The target was a bacterial acylphosphatase: MNAGVKIVVTGVVTGVGFRWFVMRTAEKLGVTGKVRNRFNGSVEIEAEGKRNALEALVGEVRIGPRMASIRGVNVEWVPYEGKFKNFDVAF

The starting binder was a nanobody, numbered sequentially along its chain like the target: QVQLQESGGGLVQAGGSLRLSCVASGRTDGLGYTVWFRQAPGKERKFVAAISDRGSFYAESVKGRFTISRDNAKNTVHLQMNSLKPEDTAVYYCHSDDFLRREEYWGKGTQVTVSS

Modelled complex:
Amino acid sequence: MNAGVKIVVTGVVTGVGFRWFVMRTAEKLGVTGKVRNRFNGSVEIEAEGKRNALEALVGEVRIGPRMASIRGVNVEWVPYEGKFKNFDVAF
Amino acid sequence: QVQLQESGGGLVQAGGSLRLSCVASGRTDGLGYTVWFRQAPGKERKFVAAISDRGSFYAESVKGRFTISRDNAKNTVHLQMNSLKPEDTAVYYCHSDDFLRREEYWGKGTQVTVSS
Repeated sequence: MNAGVKIVVTGVVTGVGFRWFVMRTAEKLGVTGKVRNRFNGSVEIEAEGKRNALEALVGEVRIGPRMASIRGVNVEWVPYEGKFKNFDVAF
Repeated sequence: QVQLQESGGGLVQAGGSLRLSCVASGRTDGLGYTVWFRQAPGKERKFVAAISDRGSFYAESVKGRFTISRDNAKNTVHLQMNSLKPEDTAVYYCHSDDFLRREEYWGKGTQVTVSS
């Protein structure tokens, strides 16, 4: 069953390859969406795909790349809307 | 501060090859990933390839045709682009994160034009 998820990651998570880690993970899991750095130093992820794949994405995001120091991961499940064609970086 | 400078762009016929370089200068001791993006006219900037000391990965559209590599001695990252197609036409940008200083840097871009 398709779902959507919004994830906000806080901590030392910008400038440590977090976006690239998410990009690679999303590609492997076959989910679509976008990842971006926020001005406040957080990383925001919006993704759509099969529920199990999105749950795996959330799990990987809680781990993060080795150089990250994660303080929090906020996860909001949302309805699937089919609004993404691929997974890419937003600016 | 870090400056990134791309070079190696140009005009090439479809099926041809180009090699892009991204030279980093300044205080480079904190750099982790180096990432290539590209931007076609009227389109959004898109991911192409990334490299770190942990390895490399690629956008699906370039897998098997492009190879990213790093020369640590010269603070240079290369993008070898083979079997070029007209849809590869874009300005190519080099990007790097500085994880010691929590900054990111962009080059000014180099134009790649692939004619059919």

All structures and binding outcomes described here were computed, and none was measured in a laboratory.

## Round 1: Phe57Trp and Asp97Leu

The binder received Phe57Trp in CDR2 and Asp97Leu in CDR3. Phe57 had rested against the target's Trp20, Met23 and Arg24, while Asp97 touched target Gly15, formed a salt bridge with Arg19 and hydrogen-bonded to Trp20. The pair was predicted to be very harmful. No reliable complex emerged, perhaps because of the larger ring, the lost charge or both.

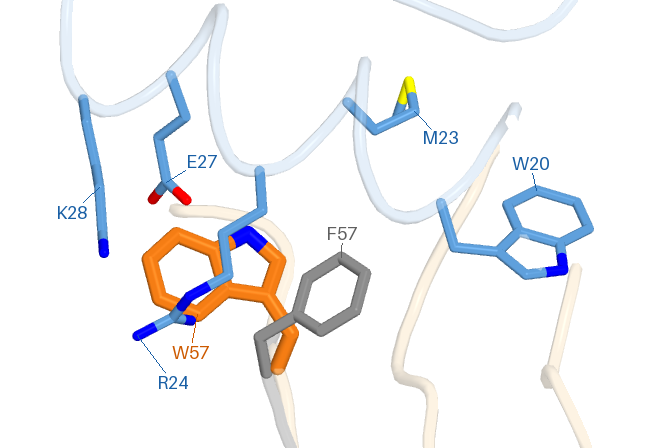
Phe57Trp is overlaid on the earlier pose near target Trp20, Met23 and Arg24, with the old side chain gray, the new one orange and target residues blue. Throughout, dashed lines are the polar contacts of just the one model drawn; the text counts only contacts that most of the models share.

## Round 2: Gly55Asp

Gly55Asp replaced a CDR2 glycine that had no stable contact with the target. Predicted affinity was higher, and the variant became the working design. Asp55 formed a salt bridge with Arg24 on the target's helix, probably helping by supplying a countercharge where there had been no side chain.

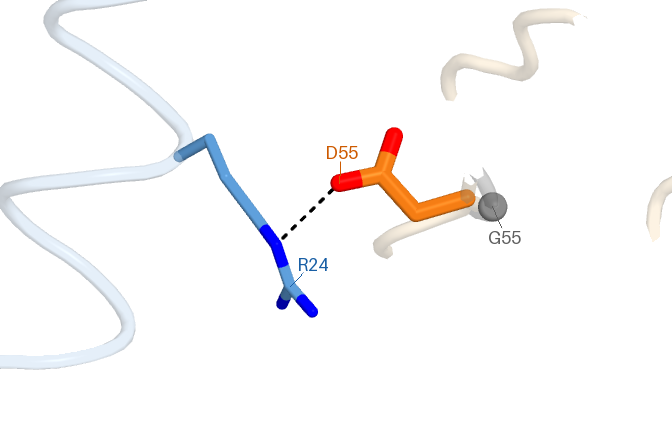
Gly55Asp is shown beside target Arg24, with the old binder overlaid on the new pose.

## Round 3: Glu103Arg and Glu104Leu

Glu103Arg and Glu104Leu changed neighbouring CDR3 residues. Glu103 had made no lasting contact, whereas Glu104 had a salt bridge to target Arg19 and a hydrogen bond to target Asn37. The variant came out far ahead in the prediction, and both swaps were kept.

Leu104 lay against target Gly15, which Arg103 only grazed. Elsewhere, binder Phe47 and Ala50 met target Trp20 as binder Phe37 left it, and a close approach between like charges, binder Arg54 and target Arg66, disappeared. The interface seemed to have settled differently, although neither swap could be credited alone.

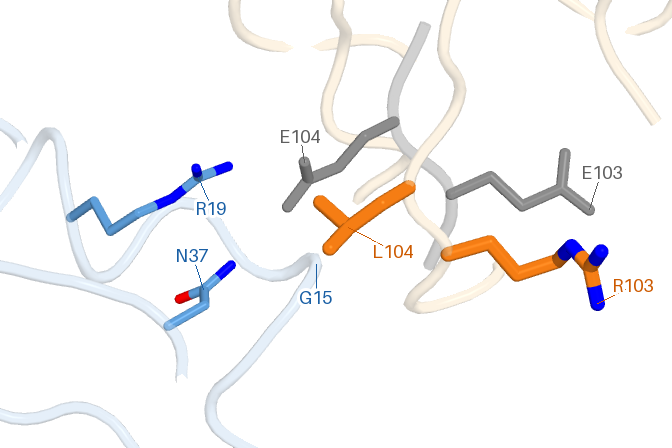
Glu103Arg and Glu104Leu are shown with target Gly15, Arg19 and Asn37.

## Round 4: Leu104Glu

Leu104Glu reversed one of those swaps, removing the leucine from target Gly15 while retaining binder Arg103. Predicted affinity was much lower. Glutamate regained its bonds to target Arg19 and Asn37, but binder Ala50 left target Trp20, and binder Asp97 lost a hydrogen bond to the backbone of target Gly17. Leucine therefore mattered, possibly because the glutamate's bonds held the binder in a poorer overall fit.

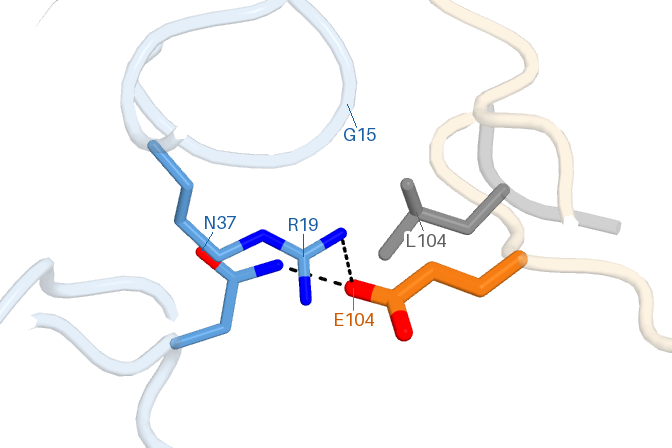
Leu104Glu is shown with target Gly15, Arg19 and Asn37.

## Round 5: Arg102Met

Arg102Met altered a CDR3 residue that lay along the target's Val12 and Val16 and hydrogen-bonded to the backbone of its Met67. The swap was predicted to be harmful. Methionine still touched both valines but could not donate the hydrogen bond, suggesting that arginine's polar tip mattered as well as its aliphatic stem.

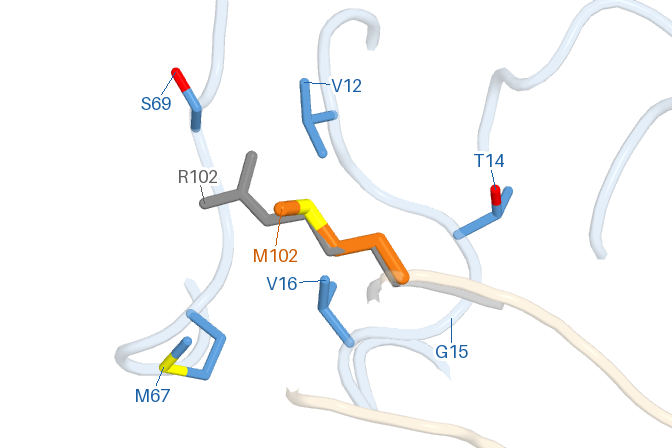
Arg102Met is shown with target Val12, Val16 and Met67.

## Round 6: Asp97Arg and Arg102Phe

Asp97Arg was combined with Arg102Phe in CDR3. The aspartate had engaged target Gly15, Gly17, Arg19 and Trp20, and the arginine target Val12, Val16 and Met67. This variant fell far behind in the prediction and had no dependable binding geometry. A positive charge facing target Arg19 was a plausible liability, but the swaps were not separated.

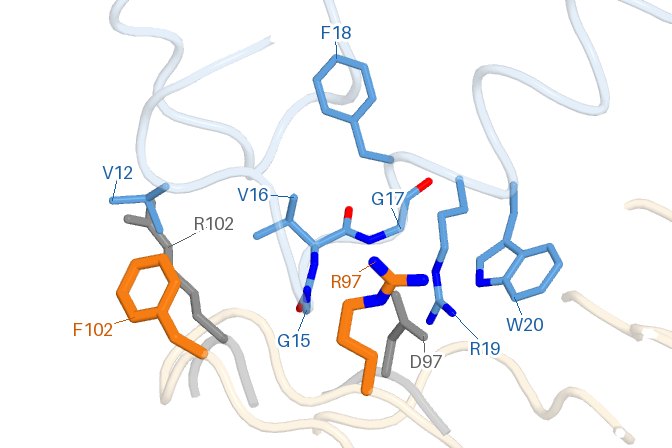
Asp97Arg and Arg102Phe are overlaid on the earlier pose near target Val12, Val16, Arg19 and Trp20.

## Round 7: Asp97Gln

Asp97Gln put a neutral amide in place of the binder carboxylate that linked target Gly17, Arg19 and Trp20. Predicted affinity dropped sharply, and the binder could not be placed with confidence. Since glutamine can still form hydrogen bonds, the negative charge opposite target Arg19 was probably the essential feature.

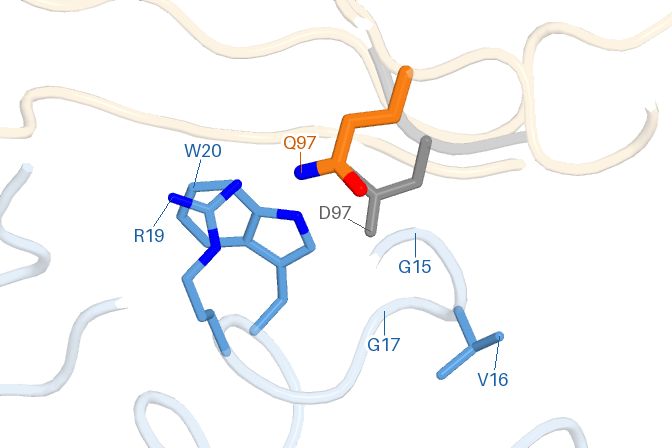
Asp97Gln is shown with target Gly17, Arg19 and Trp20.

## Round 8: Asp55Leu

Asp55Leu exchanged the CDR2 salt-bridge partner of target Arg24 for a hydrophobic residue. It was predicted to be very harmful, leaving no trustworthy pose. The missing charge may not have been the whole cause, because the starting design had docked with glycine here; leucine's branched bulk may also have fitted poorly.

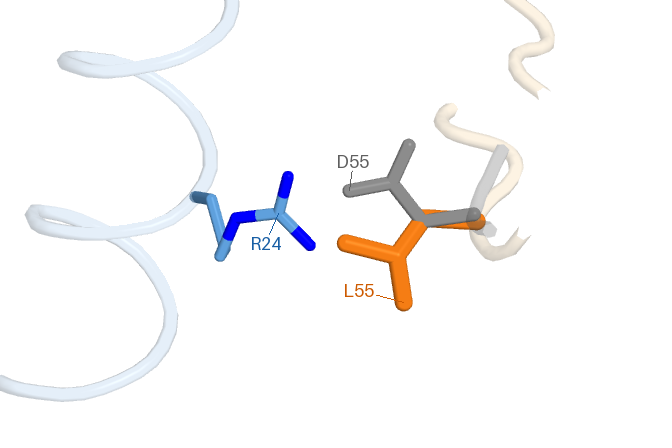
Asp55Leu is overlaid on the earlier pose beside target Arg24.

## Round 9: Asp55Leu and Arg102Val

Asp55Leu was next paired with Arg102Val, replacing the binder residues that bonded to target Arg24 and the target Met67 backbone, respectively. The prediction put the pair far behind, again without a settled complex. Asp55Leu had done this alone, so little could be learned about valine.

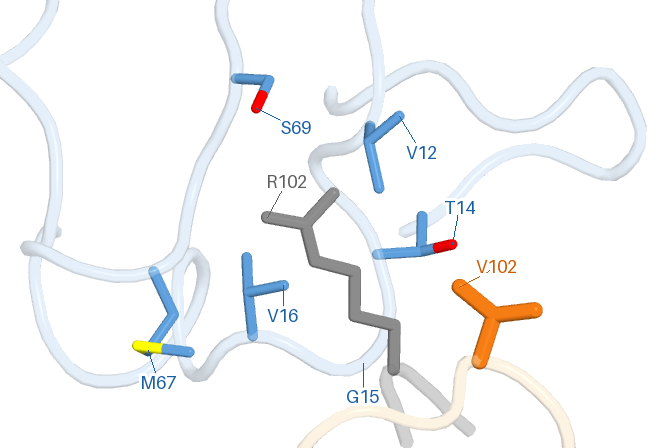
Arg102Val is overlaid on the earlier pose near target Val12, Val16 and Met67.

## Round 10: Arg102Phe

On its own, Arg102Phe placed a ring where the binder's arginine had contacted target Val12, Val16 and the Met67 backbone. Predicted affinity was far lower. Phenylalanine packed against all three residues but made no hydrogen bond. As with methionine, nonpolar contact apparently could not replace that bond, and the rigid ring may have added to the cost.

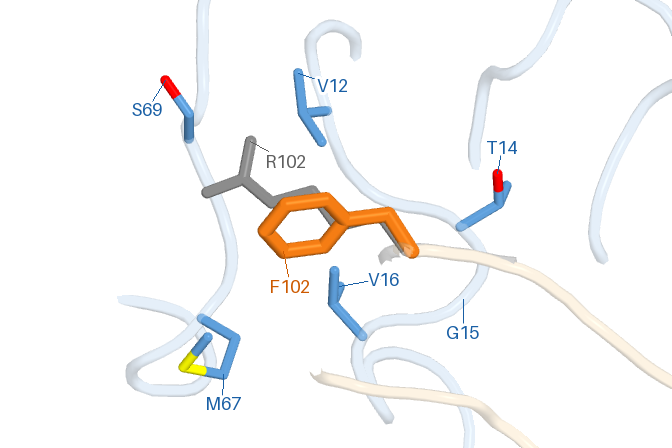
Arg102Phe is shown with target Val12, Val16 and Met67.

## Round 11: Ser52Gly and Asp97Glu

Ser52Gly changed a CDR2 residue with no persistent target contact, and Asp97Glu lengthened the CDR3 acid that engaged target Gly15, Gly17, Arg19 and Trp20. Together they were predicted to be helpful, and both entered the working design.

Glu97 preserved all the aspartate's interactions, consistent with a need for negative charge, and Gly52 stayed clear of the target. Binder Phe57 gained contact with target Glu27, while binder Phe47 left target Met23. These small shifts did not clearly explain the gain or assign it to either swap.

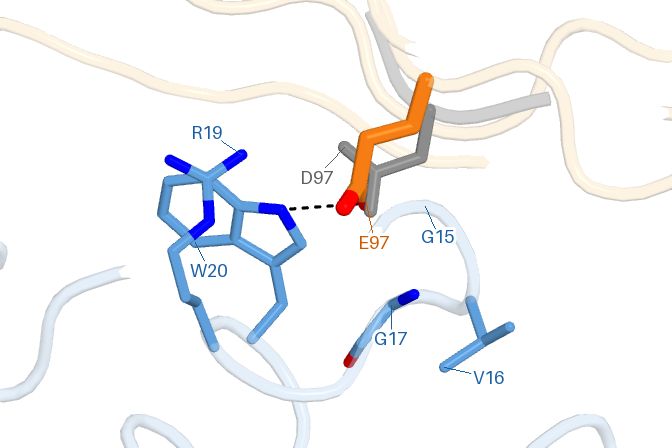
Asp97Glu is shown with target Gly15, Gly17, Arg19 and Trp20.

## Round 12: Phe57Leu and Phe99Leu

Phe57Leu and Phe99Leu removed two binder rings. The first had covered target Trp20, Met23, Arg24 and Glu27, and the second, in CDR3, the target loop from Gly15 to Gly17. The pair was predicted to be harmless but offered no gain, so the working design stood. Leu57 kept all but target Glu27, and Leu99 kept only target Val16. Leucine may have supplied enough hydrophobic surface, aided by new contacts such as binder Phe37 with target Trp20.

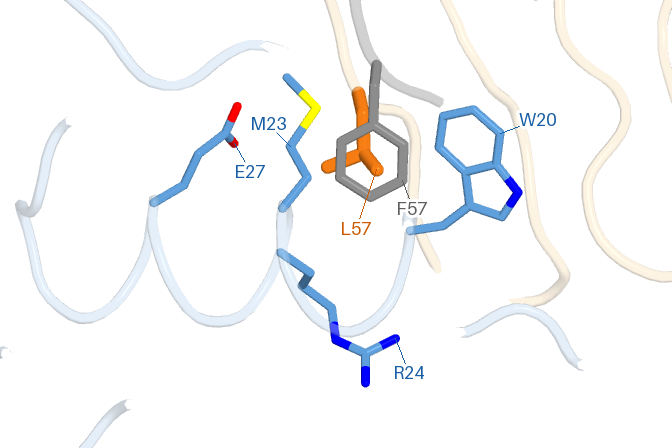
Phe57Leu is shown with target Trp20, Met23, Arg24 and Glu27.

## Round 13: Asp55Pro and Leu104Phe

Asp55Pro replaced the binder acid paired with target Arg24, and Leu104Phe enlarged a residue that by now only brushed target Gly15, Arg19 and Asn37. The variant came out behind in the prediction. Pro55 touched target Arg24 and made a backbone hydrogen bond with it, and Phe104 met target Gly15. However, both the salt bridge and a hydrogen bond from binder Tyr33 to target Arg24 were gone, which may have outweighed the new contacts.

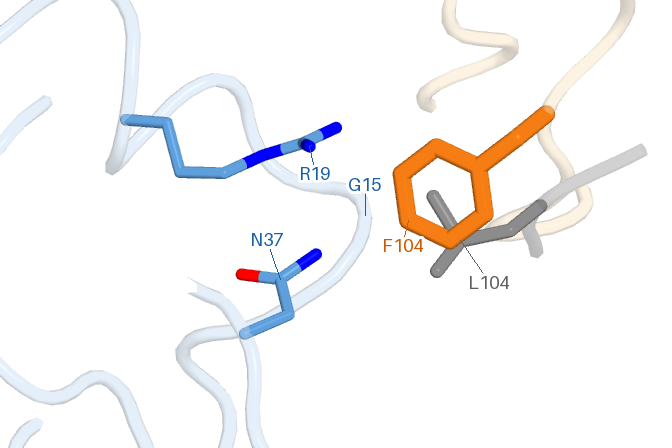
Leu104Phe is shown with target Gly15, Arg19 and Asn37.

## Round 14: Asp55Glu and Phe57Val

In CDR2, Asp55Glu extended the partner of target Arg24, while Phe57Val shrank the residue spanning target Trp20, Met23, Arg24 and Glu27. Predicted affinity was much lower. Glu55 kept the salt bridge, but Val57 reached only target Met23 and Arg24. Losing contact with target Trp20, which leucine had retained, was a plausible cause, though the longer acid could have contributed.

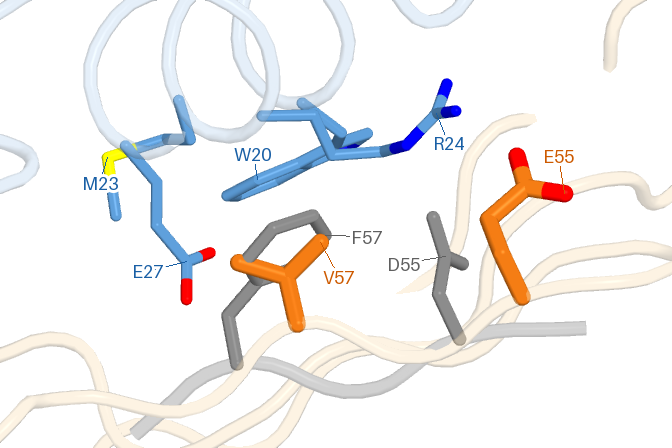
Asp55Glu and Phe57Val are shown with target Trp20, Met23, Arg24 and Glu27.

## Round 15: Tyr33Arg and Phe57Ile

Tyr33Arg in CDR1 accompanied Phe57Ile in CDR2. Both rings had leaned on target Trp20, and the tyrosine also hydrogen-bonded to target Arg24. The combination was predicted to be severely harmful and yielded no credible pose. It may have stripped cover from the tryptophan while bringing positive charge near that arginine.

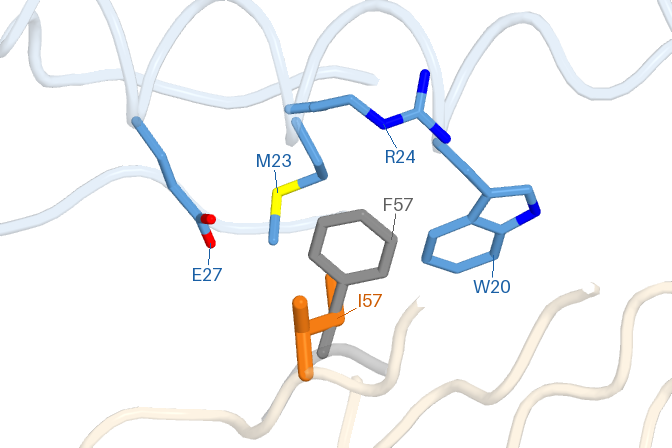
Phe57Ile is overlaid on the earlier pose near target Trp20, Met23, Arg24 and Glu27.

## Round 16: Asp98Val and Arg102Leu

Asp98Val and Arg102Leu made CDR3 more hydrophobic. Asp98 had only skimmed target Gly15, whereas Arg102 contacted target Val12, Val16 and Met67. The variant trailed far behind in the prediction, with its placement uncertain. Leucine's inability to hydrogen-bond to the target Met67 backbone fitted the earlier pattern, but the effect of Asp98Val remained unknown.

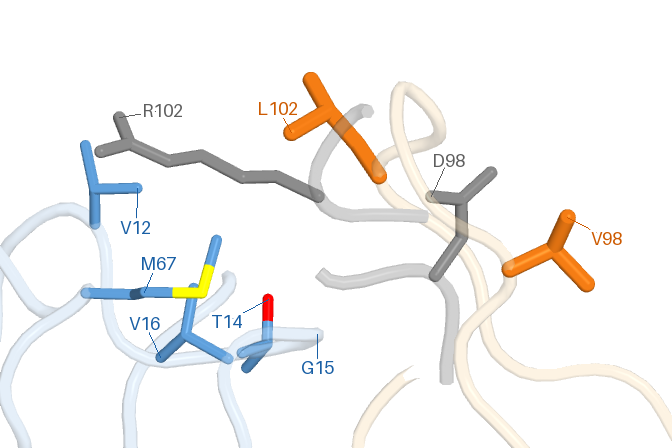
Asp98Val and Arg102Leu are shown with target Val12, Gly15, Val16 and Met67.

## Round 17: Asp55Gly and Leu104Glu

Asp55Gly and Leu104Glu restored two of the binder's starting residues, giving up the salt bridge to target Arg24 and light contacts around target Gly15. Predicted affinity fell steeply. Gly55 hardly reached target Arg24, and although Glu104 paired with target Arg19 again, binder Phe47 left target Trp20 and Val89. Both reversions probably contributed, given rounds 2 and 4.

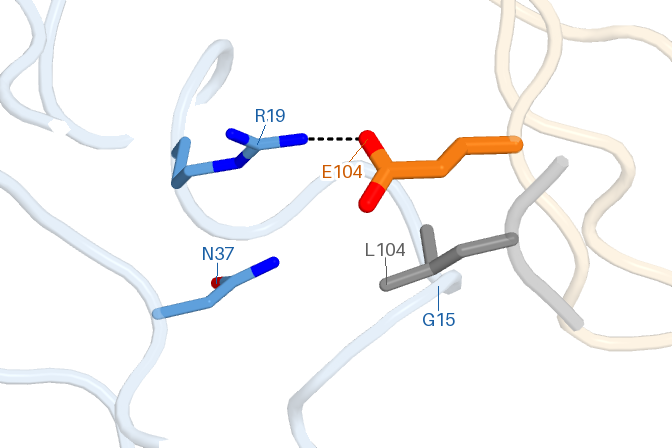
Leu104Glu is shown with target Gly15, Arg19 and Asn37.

## Round 18: Tyr33Phe and Leu104Ser

Tyr33Phe removed the hydroxyl from a binder residue that touched target Trp20 and bonded to target Arg24, and Leu104Ser shortened the side chain near target Gly15. The pair was predicted to be very harmful. Phe33 packed against target Gly17 and Trp20 without the hydrogen bond, Ser104 made no stable contact, and binder His95 lost its bond to target Arg19. Either swap might have loosened the interface.

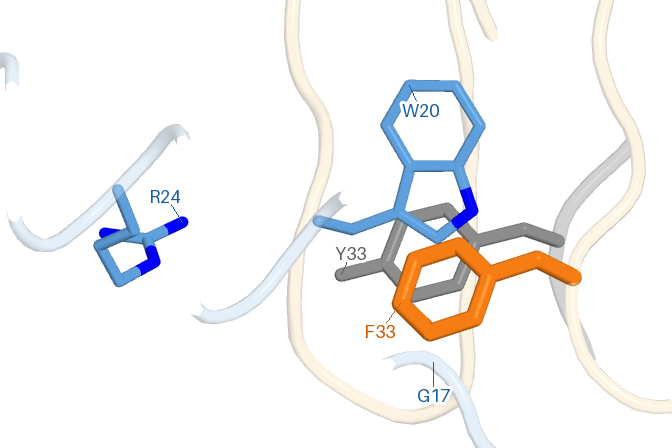
Tyr33Phe is shown with target Gly17, Trp20 and Arg24.

## What the predictions favored

The best design was the working design from round 11, which carried Ser52Gly, Gly55Asp, Asp97Glu, Glu103Arg and Glu104Leu. It came out far ahead of the start in the prediction, with a confidently modelled interface.

Its sequence was: QVQLQESGGGLVQAGGSLRLSCVASGRTDGLGYTVWFRQAPGKERKFVAAIGDRDSFYAESVKGRFTISRDNAKNTVHLQMNSLKPEDTAVYYCHSEDFLRRRLYWGKGTQVTVSS

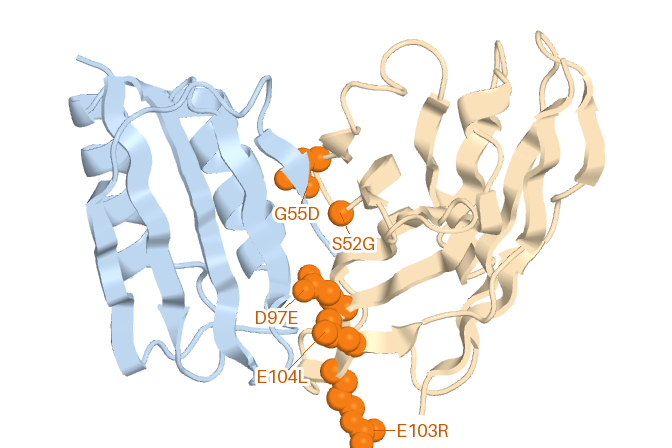
The final complex is shown with the target pale blue, the binder pale orange and the side chains that differ from the start as orange spheres.

The predictions favored a hydrophobic surround for target Trp20, supplied by binder Tyr33, Val35, Phe47, Ala50 and Phe57. Framework residues Phe37, Arg45, Phe47 and Trp106 covered the target's Val89 and Phe91, although none was varied. Binder positions 57 and 99 tolerated leucine together, while variants with valine, isoleucine or tryptophan at 57, or without Tyr33, fared badly, always alongside another swap.

Around that core, the predictions favored three polar anchors on the binder: an acid at 97 for target Arg19, Trp20 and the Gly17 backbone; aspartate at 55 for target Arg24; and arginine at 102, lying across target Val12 and Val16 to reach the Met67 backbone. They argued against neutralizing position 97, putting leucine at 55 or making 102 nonpolar. At binder position 104 they preferred leucine and disfavored glutamate, even though glutamate offered target Arg19 another salt bridge.